Antibody Fv design against a DUF2147 protein

The target is a DUF2147 domain-containing protein from Hyphomicrobiales.

Target sequence: MVWKILSSLIFAGALVTPAFSQTQLMPLAQQAVGVWADENGDSNIKIAPCGQALCGSVVWLKAPTDDAGRPKTDVKNPDKTLRNRPVLGLKIIAGLKFDADNASLKGKVYNADDGKVYDLYLRPAGRTMEVEGCLLQILCDTQTWTRVR

Starting Fv, numbered sequentially along each chain: VH: EVQLQESGPSLVKPSQTLSLTCSVTGDSDTDDSWSWIRKFPGNKLEYMGYIASNGETGYHPSLKSRISITRDTSKNQYYLQLNSVTTEDTATYYCARDNLAYWGQGTSVTVSS VL: DIVLTQSPATLSVTPGDSVSLSCRASQSIGSQLHWYQQKSHESPRLLIKYVYVLVSGIPSRFSGSGSGTDFTLSINSVETEDFGMYFCQQRYNLLPTFGGGTKLEIK

Modelled complex:
């Protein structure tokens, strides 16, 4: 997991966020379902229904193993008993539901790179998706994910 | 329903410390973050910094050496201290909550001898 | 820092005119662009968030458009209560910045 909030110069790309229209009244949930590559191409995240919400799991890593050839594990987790779980397959996004006030799906994301949970806002737009992560409501950063399928 | 009011001196001498208070009335959520913003003559707005719900602070790089944002949650008050002021610190000062969604009325501060 | 450039600096109109106010960002900020109104002797008032989302209680004659680097606030049929300053603001990264403002004034 290489999604970094506070340390990146955001190269958001030149992608245009589409205007909302009658044809874009489809639920944001339907638009968000699928497999997405993160901004740097280091991971793919599958977003799918889970109960009354959407969830997201790591389904691909560019570098899936550590220097010893073993699967990368959740080594930064504040719960020491969870640190040996693999990052590949990890459910990192939970509770995604429509949030009209932010024109988004809103939920939580776990960032294995720092062991922290962020507020997550997703704004899908066809083949791209704006991904905003916030810590403490004020420490926010934005990425653009690209649809894989 | 939440009201924000800035208060403090309207005139401060150069080299002194500017101290402002943001008083919050009405029911407020302690999970909110609070910010200070100033508006210079000529309408230029500058974000000064924040205090988050856990007490963590962050400051504009140009102010980092002389700014302090603190709070007293028992009084529902948020404070700005700006040390070693100059005439360039003359501005209207605002507090704001909820990621800049709600602003106070502002308080005008002149730094002059 | 992300610089926001607003134009024009002043826009003189007659009530009933429709107007557009421009905000240009120095880099792409996606949809992280918000609009404020500040009337004389009042606090800033959030009008629109995330480019398009009209805040509850704001009249429908206000609308927003744009993405990436170029953004527009539109007022359809300006009313006398609309005169004042308009600021764009971004929070794409950790340091929010504001545009220099557009003064909307009566001709």
């Amino acid at each position: 997991m290489v999604w970094k909030i506070l340390s990146s110069l955001i190269f958001a790309g030149a992608l245009v966020t589409p205007a909302f229209s009658q044809t874009q009244l489809m639920p944001l949930a339907q638009q968000a379902v699928g497999v997405w590559a993160d901004e740097n191409g280091d991971s793919n995240i599958k977003i799918a229904p889970c109960g009354q919400a959407l969830c997201g799991s790591v389904v691909w890593l560019k570098a899936p193993t550590d220097d010893a050839g073993r699967p990368k594990t959740d080594v930064k987790n504040p719960d020491k008993t969870l640190r040996n779980r693999p990052v590949l397959g990890l459910k990192i996004i939970a509770g995604l539901k429509f949030d009209a006030d932010n024109a988004s799906l809103k939920g939580k994301v776990y960032n294995a790179d720092d062991g922290k949970v962020y507020d997550l806002y997703l704004r899908p737009a066809g083949r791209t998706m704006e991904v905003e992560g916030c810590l403490l409501q004020i420490l926010c950063d934005t990425q653009t994910w690209t649809r894989v399928r | 329903e939440v009201q924000l009011q800035e208060s403090g001196p309207s005139l401060v001498k150069p080299s002194q410390t500017l101290s402002l208070t943001c008083s919050v009335t009405g029911d407020s959520d302690t999970d909110d973050s609070w910010s200070w913003i100033r508006k210079f003559p000529g309408n230029k707005l500058e974000y000064m910094g924040y205090i988050a719900s856990n007490g963590e602070t962050g400051y504009h790089p140009s102010l980092k050496s002389r700014i302090s944002i603190t709070r007293d949650t028992s009084k529902n008050q948020y404070y700005l201290q700006l040390n070693s002021v100059t005439t360039e610190d003359t501005a209207t000062y605002y507090c704001a909550r909820d990621n800049l969604a709600y602003w106070g009325q502002g308080t005008s501060v002149t730094v002059s001898s | 820092d992300i610089v926001l450039t607003q134009s024009p600096a002043t826009l003189s109109v007659t009530p009933g005119d429709s107007v557009s106010l421009s905000c240009r960002a120095s880099q792409s900020i996606g949809s992280q662009l918000h609009w404020y109104q500040q009337k004389s002797h009042e606090s800033p008032r959030l009008l629109i968030k995330y480019v398009y989302v009209l805040v509850s209680g704001i009249p429908s004659r206000f609308s927003g458009s744009g993405s990436g680097t170029d953004f527009t606030l539109s007022i359809n049929s300006v009313e006398t209560e609309d005169f004042g300053m308009y600021f764009c603001q971004q929070r794409y990264n950790l340091l929010p910045t504001f545009g220099g403002g557009t003064k909307l004034e009566i001709k």

All structures and binding outcomes here are computational predictions, and none has been measured.

1. The first mutant combines heavy-chain D32Q with light-chain G30A+S31V. In the starting design, our template, D32 grazes target Q137 and G30 grazes target E130, while S31 hydrogen-bonds to E130 through both backbone and side chain. The mutant scores far below the template and has no reliable predicted pose. Valine lacks serine's hydroxyl, which makes S31V a plausible cause, but the substitutions cannot be separated here.

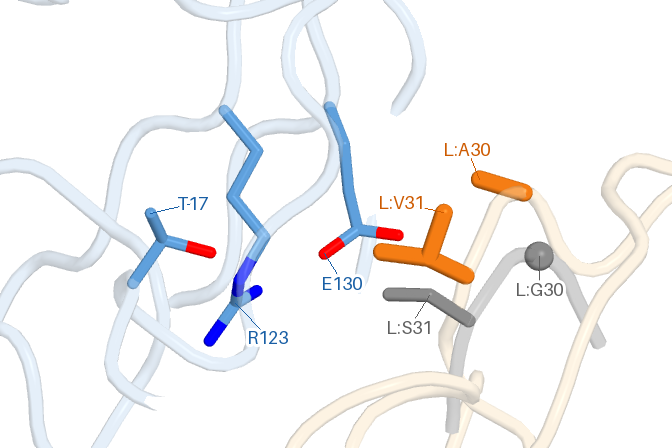
Light-chain G30A+S31V near target T17, R123 and E130, with old side chains gray, new ones orange and target residues blue. Each close-up shows one of several predicted models, with close polar atoms joined by dashes; the text counts only contacts that most of the models share.

2. Heavy-chain D32E lengthens the CDR-H1 aspartate that brushes target Q137. The result is about level with the template, which stays. Glutamate keeps the charge and still only skims Q137, so the extra reach seems to add nothing. Elsewhere, light-chain K49 stops packing against target D101.

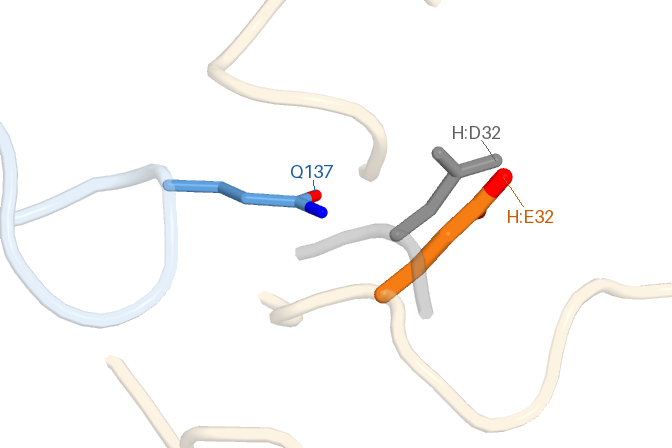
Heavy-chain D32E beside target Q137.

3. Light-chain L94F replaces a CDR-L3 leucine that rests against target L139. It scores above the template and takes its place. Phenylalanine keeps the L139 contact and gains a backbone-to-backbone hydrogen bond with target C140. Light-chain Q32 and Y50 also form new hydrogen bonds, to target T142 and R123 respectively. The ring cannot make these bonds itself, so it probably helps by seating the loop better on this hydrophobic strand.

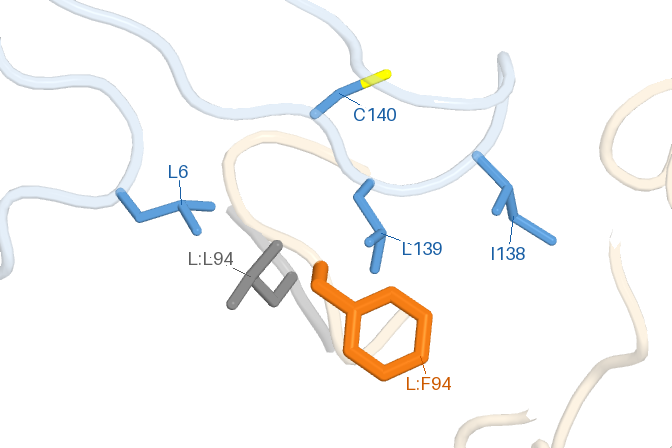
Light-chain L94F with target L6, I138, L139 and C140.

4. Light-chain G30Y puts a ring on the CDR-L1 glycine, which lies at the fringe of target L15 and E130. This mutant falls below the template. The tyrosine packs against target E130 and T144 and hydrogen-bonds to T144, but the pose shifts, and the Q32–T142 and Y50–R123 bonds between light chain and target disappear. The local gain may be too small to pay for the rearrangement.

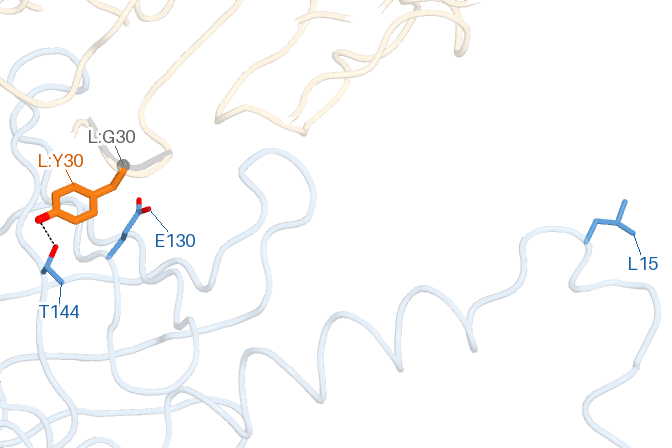
Light-chain G30Y with target L15, E130 and T144.

5. Heavy-chain Y50W enlarges the CDR-H2 aromatic lying on target I138 and L139. The template scores above it and is kept. Tryptophan touches the same residues, while light-chain Q32 loses its bond to target T142. Tyrosine may already fill this space, leaving extra bulk to nudge the interface without reaching a new partner.

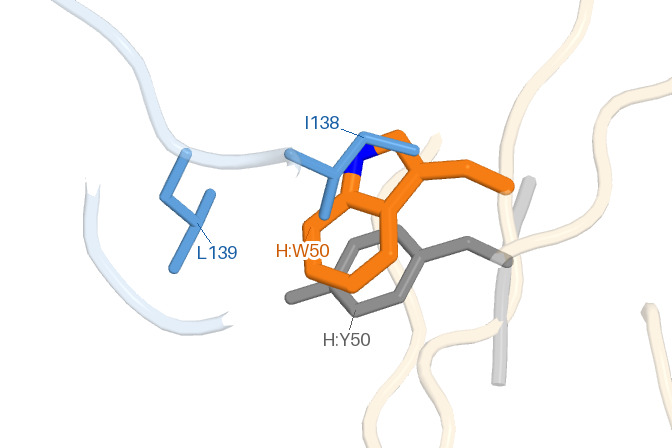
Heavy-chain Y50W against target I138 and L139.

6. Light-chain P96I changes a CDR-L3 proline with no consistent target contact. It scores below the template. Isoleucine makes only glancing contact with target I138, and light-chain Q32 again lets go of target T142. Proline restricts the backbone, so its value may lie in holding the loop's shape.

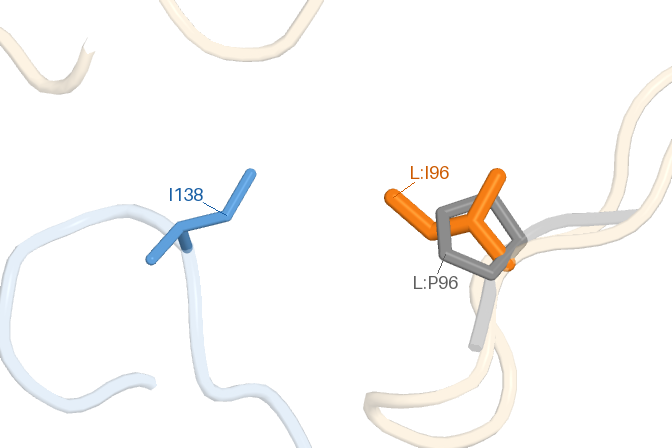
Light-chain P96I near target I138.

7. Light-chain Y50G removes a CDR-L2 side chain that packs against target N102, R123 and E132 and hydrogen-bonds to the latter two. The score drops far below the template's, and the complex can no longer be modelled with confidence. Tyrosine offers this polar patch both a flat packing surface and a hydroxyl, and losing them together is the likely cause.

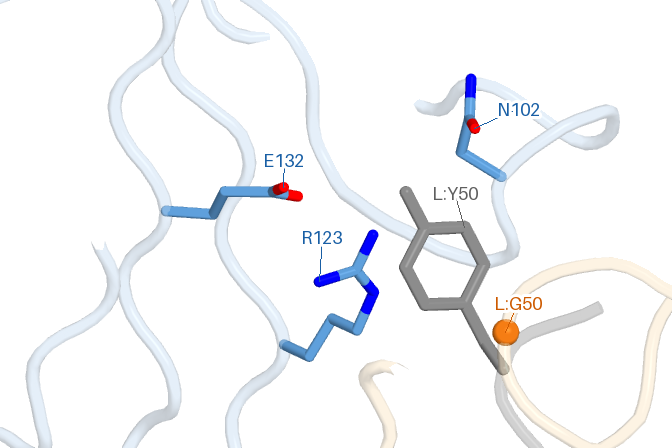
Light-chain Y50G with target N102, R123 and E132.

8. Light-chain S31R puts a positive charge in place of the serine that hydrogen-bonds to target E130. This mutant lands far below the template, with no dependable pose. Arginine opposite glutamate looks attractive, but serine's close approach may leave no room for a long side chain. Together with the earlier valine-containing mutant, this suggests that the site needs something both small and polar.

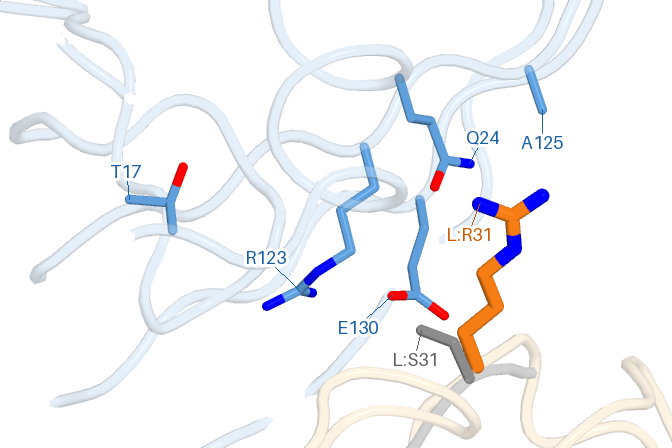
Light-chain S31R with target residues including R123, A125 and E130.

9. Heavy-chain D31E extends another CDR-H1 aspartate on the margin of target Q137. It scores about the same as the template and is not carried forward. The glutamate remains just as marginal, as might be expected of a conservative substitution at the rim of an interface.

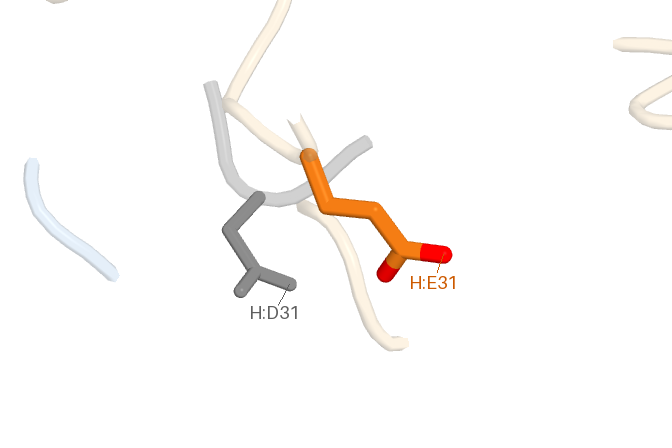
Heavy-chain D31E, with no target residue close enough to be drawn.

10. Light-chain G30W returns to the glycine that grazes target L15 and E130. The mutant scores above the template and replaces it, so L94F+G30W go forward. Tryptophan spreads over target A125, T128, M129, E130 and T144 and hydrogen-bonds to T144, while light-chain V53 gains packing on target D101. Light-chain Q32, K49 and Y50 give up hydrogen bonds to target T142, D101 and R123, respectively. Tyrosine also reached T144 and incurred some of the same losses, so the likely difference is the broader surface that tryptophan covers.

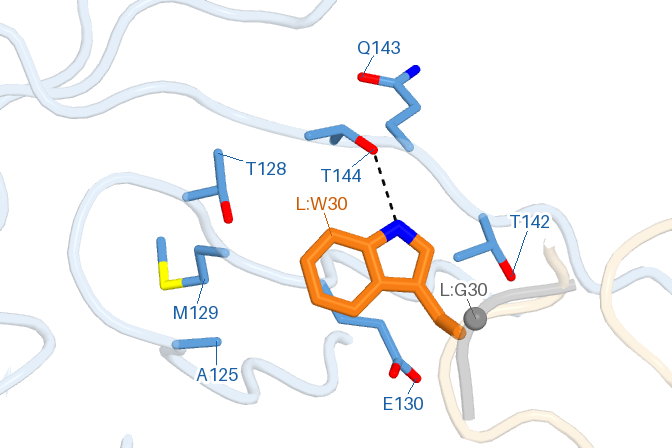
Light-chain G30W with target residues including A125, T128, M129, E130 and T144.

11. Light-chain Y92K replaces a CDR-L3 tyrosine that packs on target T142 and hydrogen-bonds to it through the backbone. It scores far below the template. Lysine keeps the backbone-to-backbone bond but loses the packing, and light-chain W30 slips off target A125 and T128. Light-chain K49 trades a salt bridge with target D101 for a bond to its backbone. The tyrosine ring probably both covers T142 and helps position W30.

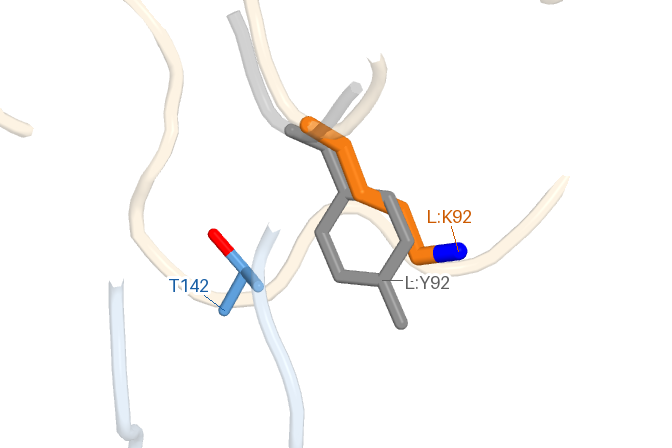
Light-chain Y92K beside target T142.

12. Heavy-chain S53Y+D98G arrives together with light-chain Y52F. S53 barely reaches target L136, D98 barely reaches target Q137, and Y52 has no stable contact in the current template. The combination scores above that template and succeeds it. Y53 now packs on L136 and F52 on target A103, while G98 only skims Q137 and I138. In the heavy chain, D32 gains a hydrogen bond to Q137, and Y47 and L100 settle onto target I138. Heavy-chain S33 leaves I138, and N99 loses a bond to the Q137 backbone. Better coverage of nonpolar side chains could explain the gain, but no single substitution can take the credit.

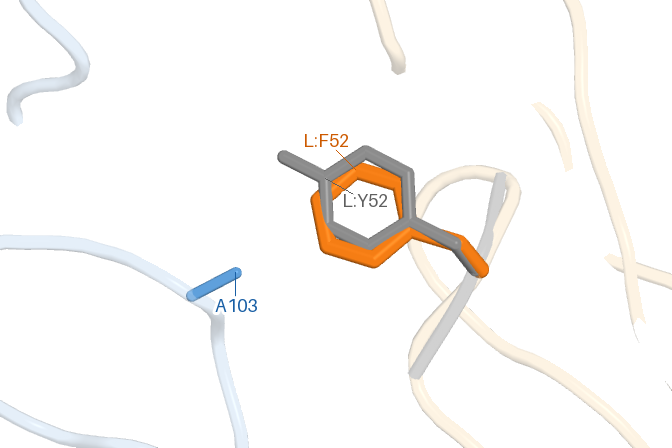
Light-chain Y52F beside target A103.

13. Light-chain W30Y+Y92K+P96I alters the tryptophan spanning target A125, T128 to E130 and T144, the tyrosine on target T142, and the proline that now packs on target I138. The mutant comes in below the template. Y30 packs only on E130 and T142, and I96 has no lasting contact. K92 hydrogen-bonds to T142 and forms a salt bridge with target D141. Other contacts reshuffle: heavy-chain Y47 and L100 leave I138 as S33 returns, and light-chain R91 meets target C140. The new contacts apparently do not repay the lost packing, though the blame cannot be divided.

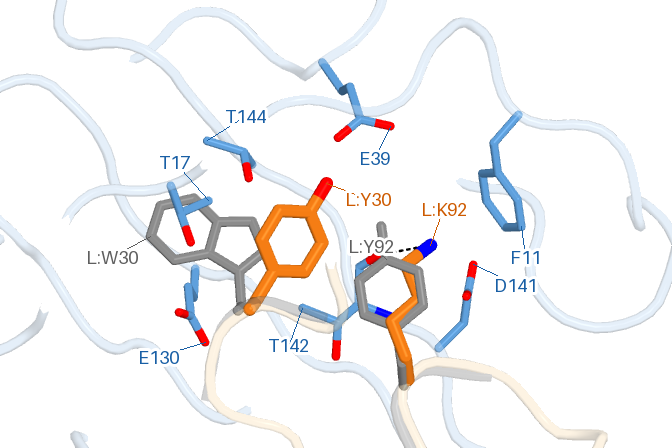
Light-chain W30Y+Y92K, with the old binder laid onto the new pose, near target residues including E130, D141, T142 and T144.

14. Light-chain Y92K now appears alone on the current template, where the tyrosine still packs on and hydrogen-bonds to target T142. It scores far below the template. Lysine retains only the backbone-to-backbone bond, and light-chain W30 loses target A125. New contacts from heavy-chain E56 to target L136 and light-chain N93 to target D141 do not compensate. This again suggests that the ring supports W30. The contacts do not clearly explain why the previous mutant suffered less.

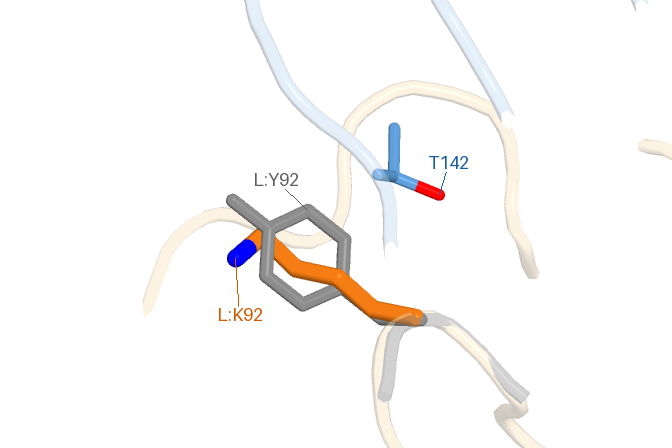
Light-chain Y92K at target T142.

15. Heavy-chain D32A is combined with light-chain W30Y+F52S. D32 hydrogen-bonds to target Q137, W30 covers the patch around target E130 and T144, and F52 sits on target A103. The outcome is far below the template. A32 and S52 hold no steady contact, and Y30 merely brushes target E39, E130 and T144. Light-chain Q32, V53 and F94 also lose contacts with target E132, D101 and I138, respectively. Shrinking side chains in separate loops probably loosens the whole interface, although their individual shares are unknown.

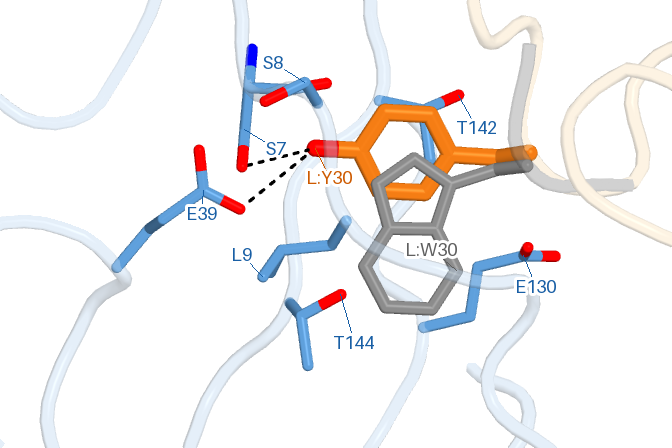
Light-chain W30Y, with the old binder laid onto the new pose, near target residues including E39, E130, T142 and T144.

The best design is mutant 12, carrying heavy-chain S53Y+D98G and light-chain G30W+Y52F+L94F. It scores far above the starting design, and its interface is predicted with confidence.

Final sequence: VH: EVQLQESGPSLVKPSQTLSLTCSVTGDSDTDDSWSWIRKFPGNKLEYMGYIAYNGETGYHPSLKSRISITRDTSKNQYYLQLNSVTTEDTATYYCARGNLAYWGQGTSVTVSS VL: DIVLTQSPATLSVTPGDSVSLSCRASQSIWSQLHWYQQKSHESPRLLIKYVFVLVSGIPSRFSGSGSGTDFTLSINSVETEDFGMYFCQQRYNFLPTFGGGTKLEIK

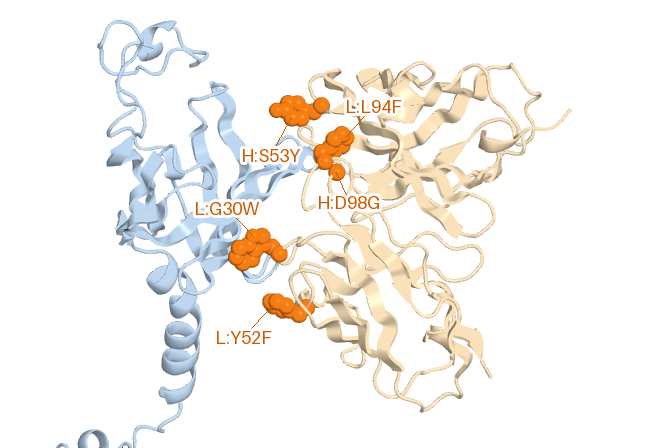
The final complex, with the target pale blue, the binder pale orange and side chains that differ from the start as orange spheres.

The predictions favor a binder that pairs broad aromatic packing with closely fitted hydrogen bonds. On the target's hydrophobic L136, I138 and L139, they prefer phenylalanine at light-chain 94, supported by light-chain P96, and tyrosine over tryptophan at heavy-chain 50. Heavy-chain Y53 on target L136 and light-chain F52 on target A103 fit this pattern, though they improved the design only in combination with heavy-chain D98G.

Across the neighboring target strands, the predictions favor tryptophan at light-chain 30 to span A125 through to T144, a small hydrogen-bonding serine at light-chain 31 for E130, tyrosine at light-chain 50 for N102, R123 and E132, and tyrosine at light-chain 92 for T142. They argue against stripping or shrinking these rings, and against swapping light-chain S31 or Y92 for long basic residues, even with target acids nearby. Lengthening the heavy-chain aspartates at 31 and 32 offers no predicted benefit.